# Mutating a nanobody against a DUF3846 protein

The target was a DUF3846 domain-containing protein from unclassified Caudoviricetes.

Target sequence: MTNRLAVLLRTDGTLDQIDLGKTDRQALDALYSAIGCSAVDMIAIAPNLHLWVDDEALLDQDFTVDDEGRVTASAAVPNRYAGAIVTAVTQSILGQELYGNVVFTAGADEEGNTMGLRSDFVGTLEGWVAKIQPLLDDEEG

Starting nanobody, numbered sequentially along the chain: QVQLVESGGGLVQPGRSLRLSCAASGYNISLYRMAWYRQAPGKQRELVASIGYSGRARYADSVKGRFTISRDNGKNTVYLQMNSLKPEDTAVYYCNVLGTNYWGQGTQVTVSS

Computed backbone of the complex, before any changes:
Amino acid sequence: MTNRLAVLLRTDGTLDQIDLGKTDRQALDALYSAIGCSAVDMIAIAPNLHLWVDDEALLDQDFTVDDEGRVTASAAVPNRYAGAIVTAVTQSILGQELYGNVVFTAGADEEGNTMGLRSDFVGTLEGWVAKIQPLLDDEEG
Amino acid sequence: QVQLVESGGGLVQPGRSLRLSCAASGYNISLYRMAWYRQAPGKQRELVASIGYSGRARYADSVKGRFTISRDNGKNTVYLQMNSLKPEDTAVYYCNVLGTNYWGQGTQVTVSS
């Protein structure tokens, strides 16, 4: 039985269900393990949909800014699936560059506790990834 | 159209404070990390402070304890509170969507007797 459902989305588009457990410590440990990091940040992409990311996947010192203000990033593995999903859900005109594995959860309750996703949302994510995959393959090709 | 507009710069004496504002339009800042950079004459543009999606701030060592970055997502605005200003803080300050080529035009801060 899953206490609080979350979904890991890897940079290659694979999805896994994870259980955040009952306590804040359990949730944090699950996020660290799933993402592969020691510090997380959270993006509220919709009122009932939050995205957890590696807070250190691409630090500010990993960017180079030249005298004209042009920015280049150092090495990091982009998550094009997560970027496309977030861009579509938020209708962001800047697009969204995200890095590393990410975890979807629901929003927070009135006390700020992270809530688990409804079980039917897993199929929604699988459907979104399936639609994105050929678009990313075309860009690579 | 994405725009970042800085304001709040000026000429101040050492030890005084200024508060910079960066009003963003054309996109929602809550979805992005935001930053303040500065560039003094003859120097490269350097990161001063950044603020994460949930509000976690990071600072250059030269400003820790004196500067505070904050965000007000409801006003689509980022702030830099600059206390205990020194002549070495004299620079043009730029607002930036961290990691991107989206910049404001800059606001001049001059700290001089």

All structures and effects on binding here were a computer model's predictions, not measurements.

## Mutant 1: Tyr32Gln

In CDR1 of the starting template, the binder's Tyr32 hydrogen-bonded to target Ser92 and rested against Leu94 and Gln96. If it became glutamine, binding was predicted to be far poorer. No reliable binding pose emerged, suggesting that a flexible amide could not replace the ring's broad packing surface.

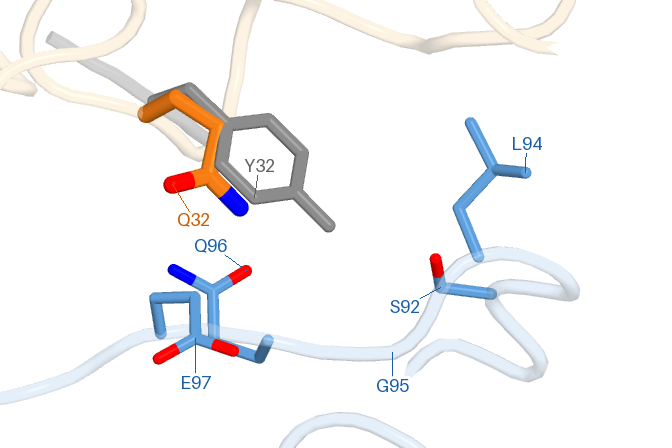
Tyr32Gln, with the old side chain gray, the new one orange, and target residues including Ser92, Leu94 and Gln96 blue. Only one of the repeated predictions is pictured each time, with dashes for its possible hydrogen bonds; the text counts only contacts that most of the models share.

## Mutant 2: Gly99Ser

The binder's Gly99, in CDR3, only grazed target Val71. Gly99Ser gave a binder predicted to be about as tight as the template, and was not kept. Serine also brushed target Gln96, Glu97 and Tyr99, apparently too lightly to matter.

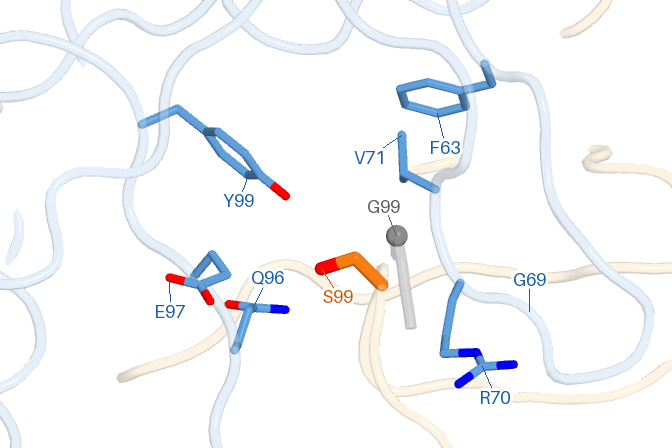
Gly99Ser with target Val71, Gln96, Glu97 and Tyr99.

## Mutant 3: Arg58Glu

Arg58, in the binder's CDR2, formed a salt bridge with target Asp55 and leaned on Leu59. Predicted affinity after Arg58Glu: sharply reduced. The model could not place the mutant with confidence, plausibly because reversing the charge turned attraction to this acidic loop into repulsion.

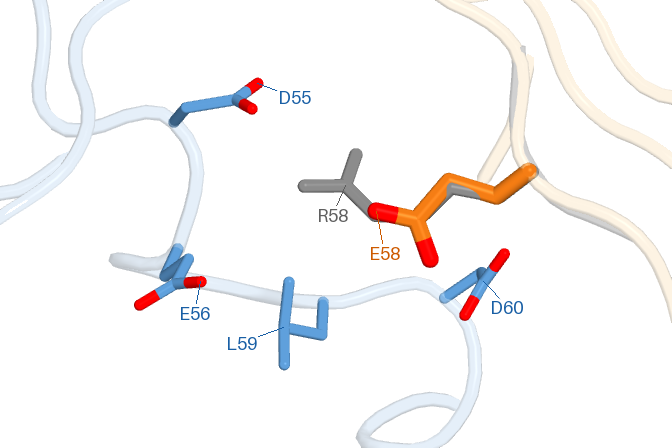
Arg58Glu overlaid on the template's pose, with target Asp55, Glu56 and Leu59.

## Mutant 4: Tyr32Phe and Thr100Asp

Tyr32Phe removed the binder's hydroxyl near target Ser92, while Thr100Asp changed a CDR3 residue that skimmed target Val71. Per the model, the pair probably lowered affinity greatly. No dependable pose remained, and either the missing hydroxyl or the added charge could have been responsible.

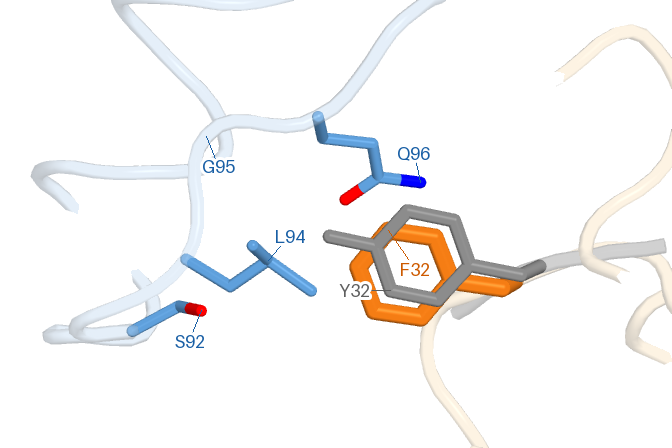
Tyr32Phe with target Ser92, Leu94 and Gln96.

## Mutant 5: Ser30Thr and Ser54Asp

The binder's Ser30, in CDR1, had no stable partner, whereas Ser54, in CDR2, hydrogen-bonded to target Asp41 through both backbone and side chain. Ser30Thr with Ser54Asp was likely a major setback. The complex became uncertain. Placing one aspartate against another seemed the likelier problem, though neither mutation was tried alone.

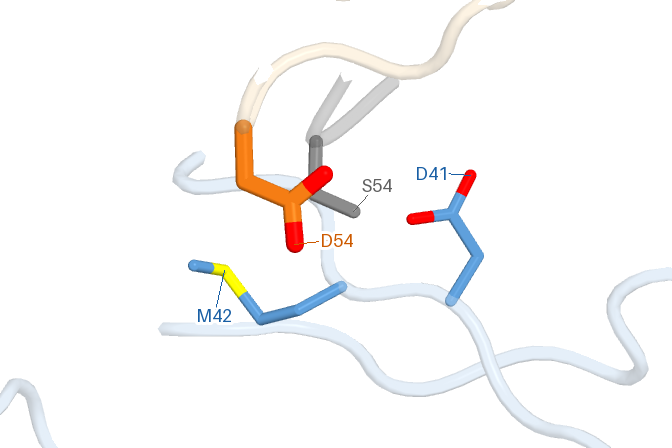
Ser54Asp with target Asp41 and Met42.

## Mutant 6: Gly99Trp and Thr100Met

Both of these CDR3 residues made only glancing contact with target Val71. If they were enlarged to tryptophan and methionine, binding was expected to be much poorer. The model found no convincing arrangement, perhaps because the loop had no room for so much bulk.

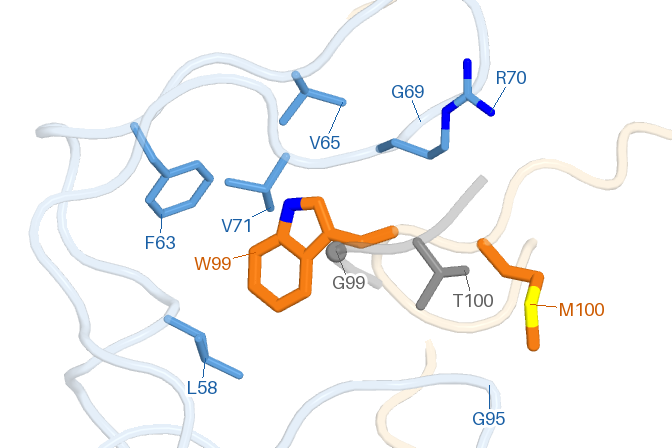
Gly99Trp and Thr100Met with target Leu58, Phe63 and Val71.

## Mutant 7: Leu31Trp and Tyr53Arg

Leu31 in CDR1 lay against target Thr90, and Tyr53 in CDR2 against target Asp41 and Ile43. Their backbones hydrogen-bonded to target Gln96 and Asp41, respectively. Combining Leu31Trp and Tyr53Arg produced a binder modelled as far looser than the template. It lacked a trustworthy pose, and either replacement might have spoiled the packing.

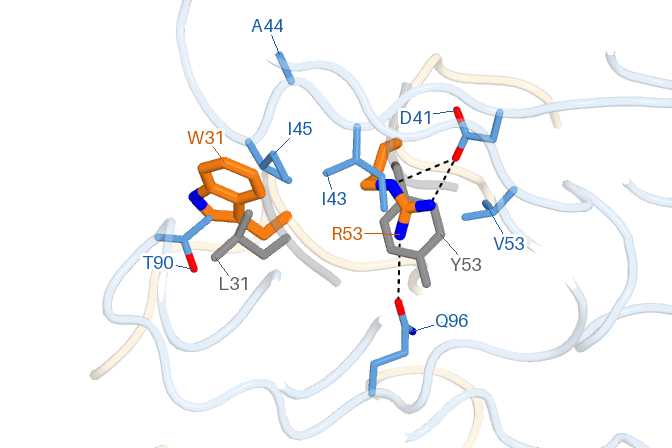
Leu31Trp and Tyr53Arg with target Asp41, Ile43 and Thr90.

## Mutant 8: Tyr53Gly

This mutation removed the CDR2 ring that covered target Asp41 and Ile43. Computed affinity after Tyr53Gly: greatly reduced, with no clear binding mode. Glycine could in principle have kept the backbone hydrogen bond, so lost packing or a floppier loop was the probable cause.

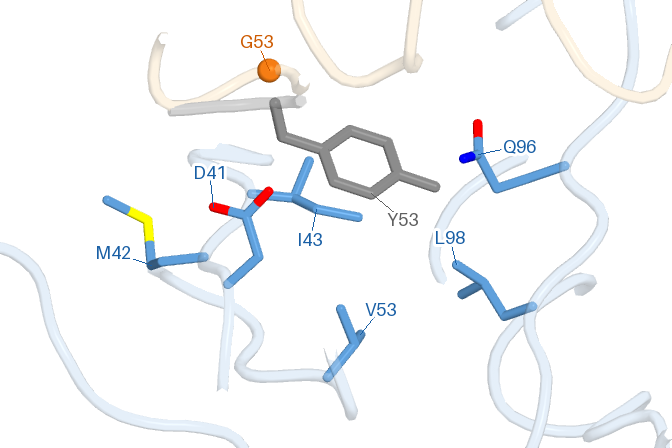
Tyr53Gly overlaid on the template's pose, with target Asp41, Ile43 and Val53.

## Mutant 9: Gly99Tyr

Gly99Tyr put an aromatic ring where CDR3 just reached target Val71. According to the model, it probably cut affinity severely. The binder's placement became unreliable. Since serine had been tolerated, size seemed a better explanation than a strict need for glycine.

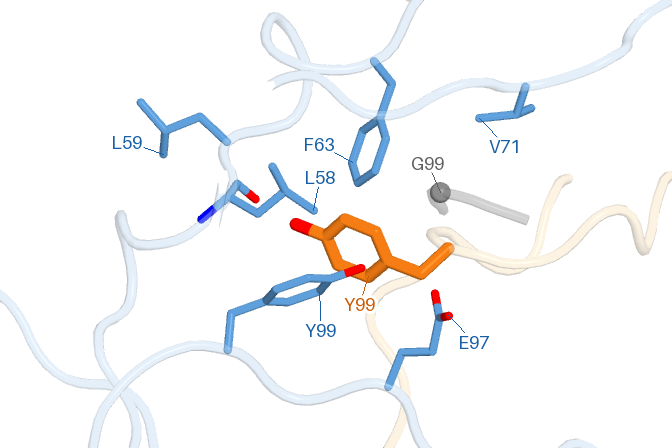
Gly99Tyr overlaid on the template's pose, with target Leu58, Phe63 and Val71.

## Mutant 10: Asn28Pro and Arg33Lys

In CDR1, Asn28 had no lasting target contact, and Arg33 only brushed target Leu58. Asn28Pro with Arg33Lys was likely a large improvement, and this mutant became the template.

Lys33 nestled against target Leu58 and hydrogen-bonded to the backbones of Asp55 and Leu58, while its own backbone bonded to target Gln96. Elsewhere, binder Gln39 gained a hydrogen bond to the backbone of target Asp67, and binder Val97 met target Gln96. Lysine's compact ammonium group may have fitted among the backbone carbonyls better than arginine's broad tip. Pro28 still had no steady partner but might have stiffened the loop, so the credit could not be divided.

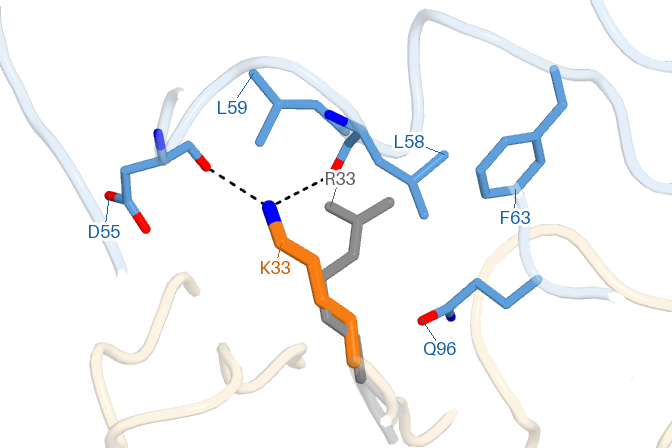
Arg33Lys with target Asp55, Leu58 and Gln96.

## Mutant 11: Gly99Asp and Thr100Ser

In the new template's CDR3, Gly99 grazed target Phe63 and Val71, and Thr100 rested on target Gln96. If they became aspartate and serine, predicted binding was far poorer. No credible pose emerged. A charge beside hydrophobic residues may have been costly, as may the loss of threonine's methyl group.

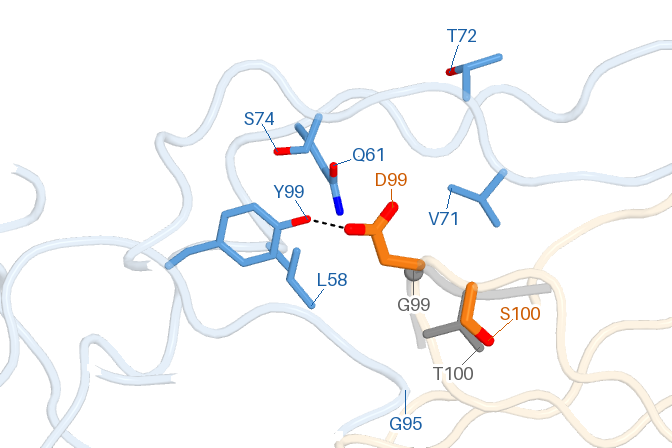
Gly99Asp and Thr100Ser with target Leu58, Val71 and Gly95.

## Mutant 12: Tyr32Asn and Tyr53Phe

Binder Tyr32 now sat against target Leu94 and Gln96, and binder Tyr53 against target Asp41, Ile43 and Val53. Tyr32Asn with Tyr53Phe yielded a binder predicted to be much looser than the template.

Phe53 preserved the old contacts. Asn32 hydrogen-bonded to the backbones of target Gly95 and Gln96 and still packed against Gln96, but left Leu94. Binder Tyr27, Leu31 and Val97 gained packing nearby. Given the Tyr32Gln result, losing the ring at 32 was the main suspect.

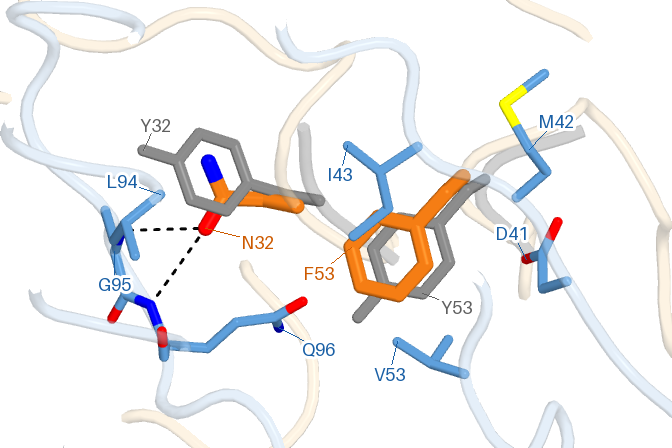
Tyr32Asn and Tyr53Phe with target Asp41, Ile43, Leu94 and Gln96.

## Mutant 13: Gly52Asp

Gly52, in CDR2, made faint contact with target Asp41. Expected affinity after Gly52Asp: steeply reduced. The model settled on no firm pose, probably because the new carboxylate crowded or repelled the target's aspartate.

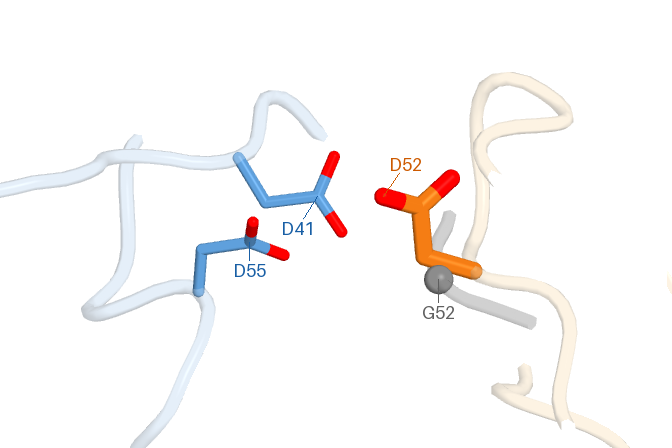
Gly52Asp with target Asp41 and Asp55.

## Mutant 14: Tyr27Leu

Tyr27, in CDR1, leaned on target Ser92. Per the model, Tyr27Leu probably lowered affinity. Leucine found no steady contact, perhaps being a poor match for a polar neighbour. Binder Tyr32 gained a hydrogen bond to the backbone of target Ile93, but binder Gln39 lost its bond to target Asp67.

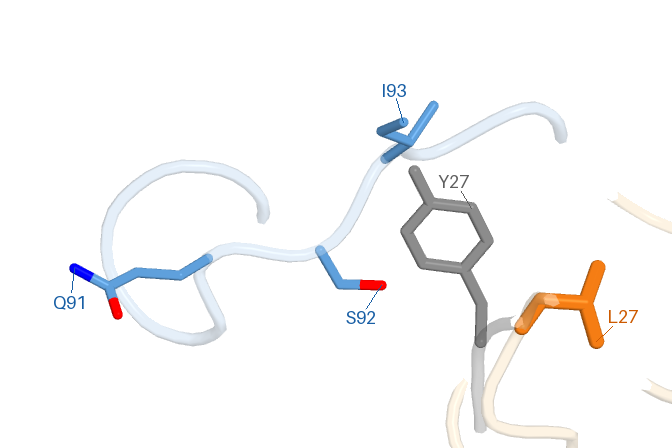
Tyr27Leu with target Gln91, Ser92 and Ile93.

## Mutant 15: Arg58Asn

In this template, binder Arg58 formed salt bridges with target Asp55 and Glu56 and lay along Leu59. Arg58Asn was likely a setback. The short, neutral asparagine lost the bridges and scarcely reached Leu59. The penalty was milder than glutamate's on the earlier template, consistent with losing attraction without adding repulsion.

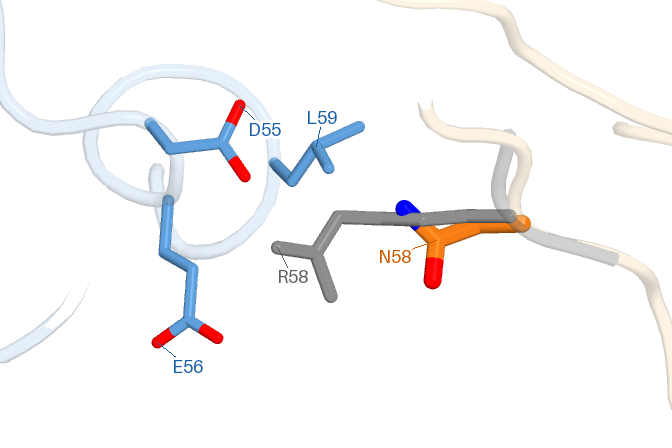
Arg58Asn with target Asp55, Glu56 and Leu59.

## Mutant 16: Leu31Met

Binder Leu31 touched target Ile45 and Thr90. If it became methionine, binding was predicted to be comparable, so the template stayed. Met31 reached target Ile43, Ile45 and Leu94. Binder Tyr27 and Tyr32 gained hydrogen bonds and Tyr102 gained packing, but Arg58 lost its salt bridges. These changes may have cancelled out.

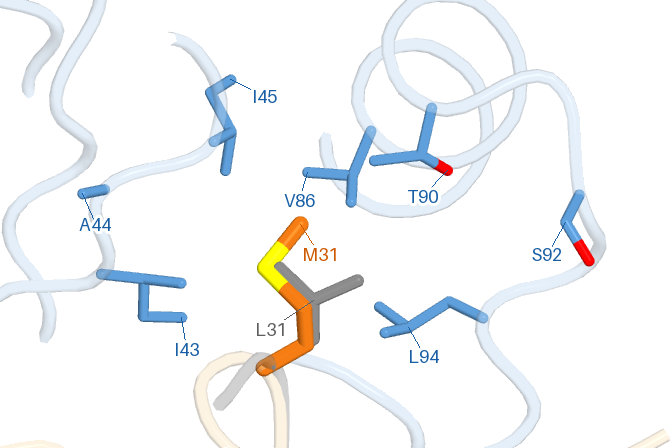
Leu31Met with target Ile43, Ile45, Thr90 and Leu94.

## Mutant 17: Tyr27Ser

Tyr27Ser replaced the CDR1 ring resting on target Ser92 with a small polar side chain. The resulting binder was predicted to be tighter than the template, and replaced it. Ser27 hydrogen-bonded to Ser92, which leucine's side chain could not have done. The loop may also have seated better: binder Leu31 now met target Leu94, and binder Tyr32 packed against target Gly95 and bonded to its backbone.

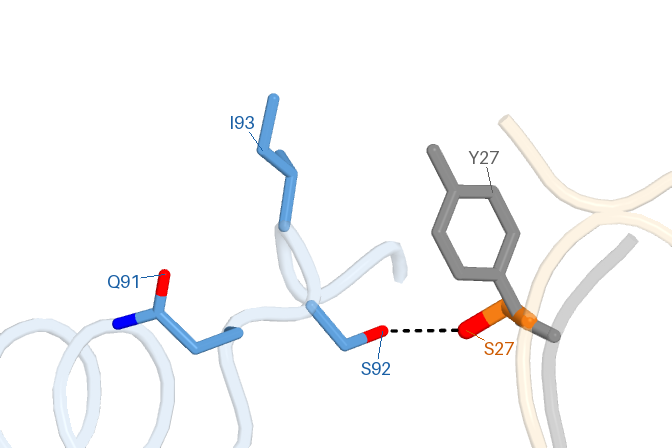
Tyr27Ser with target Gln91, Ser92 and Ile93.

## What this target wants from a binder

The best design carried Tyr27Ser, Asn28Pro and Arg33Lys. It had a confidently modelled interface and was predicted to bind far better than the starting nanobody.

Final sequence: QVQLVESGGGLVQPGRSLRLSCAASGSPISLYKMAWYRQAPGKQRELVASIGYSGRARYADSVKGRFTISRDNGKNTVYLQMNSLKPEDTAVYYCNVLGTNYWGQGTQVTVSS

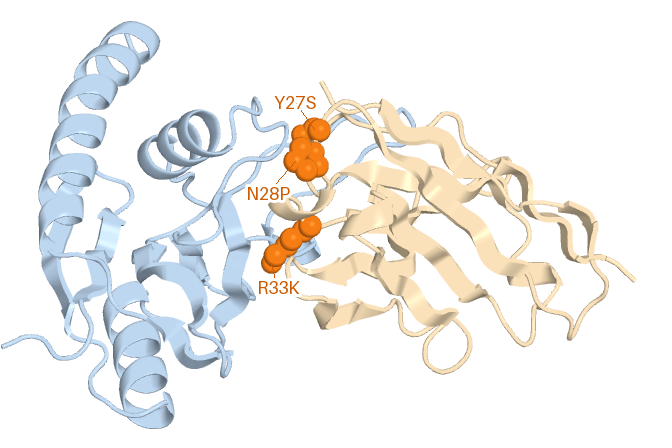
The final complex, with the target pale blue, the binder pale orange and the mutated side chains as orange spheres.

In CDR1, the predictions favored a small hydrogen-bonding residue at 27, an aliphatic one such as leucine or methionine at 31, and tyrosine at 32, all addressing the target's Thr90 to Gln96 stretch. They also favored lysine at 33, reaching the target's backbone, together with proline at 28.

In CDR2, they favored glycine at 52, an aromatic ring at 53 and serine at 54 around target Asp41, plus a long, positive side chain at 58 for target Asp55 and Glu56. Binder Arg56, Leu98 and framework residues Tyr37, Gln39, Leu47 and Trp103 also supported the interface, but were never varied.

The predictions argued against acidic CDR2 residues facing the target's carboxylates, removing the rings at binder positions 32 and 53, and adding bulk at binder position 99, where only glycine and serine appeared to fit.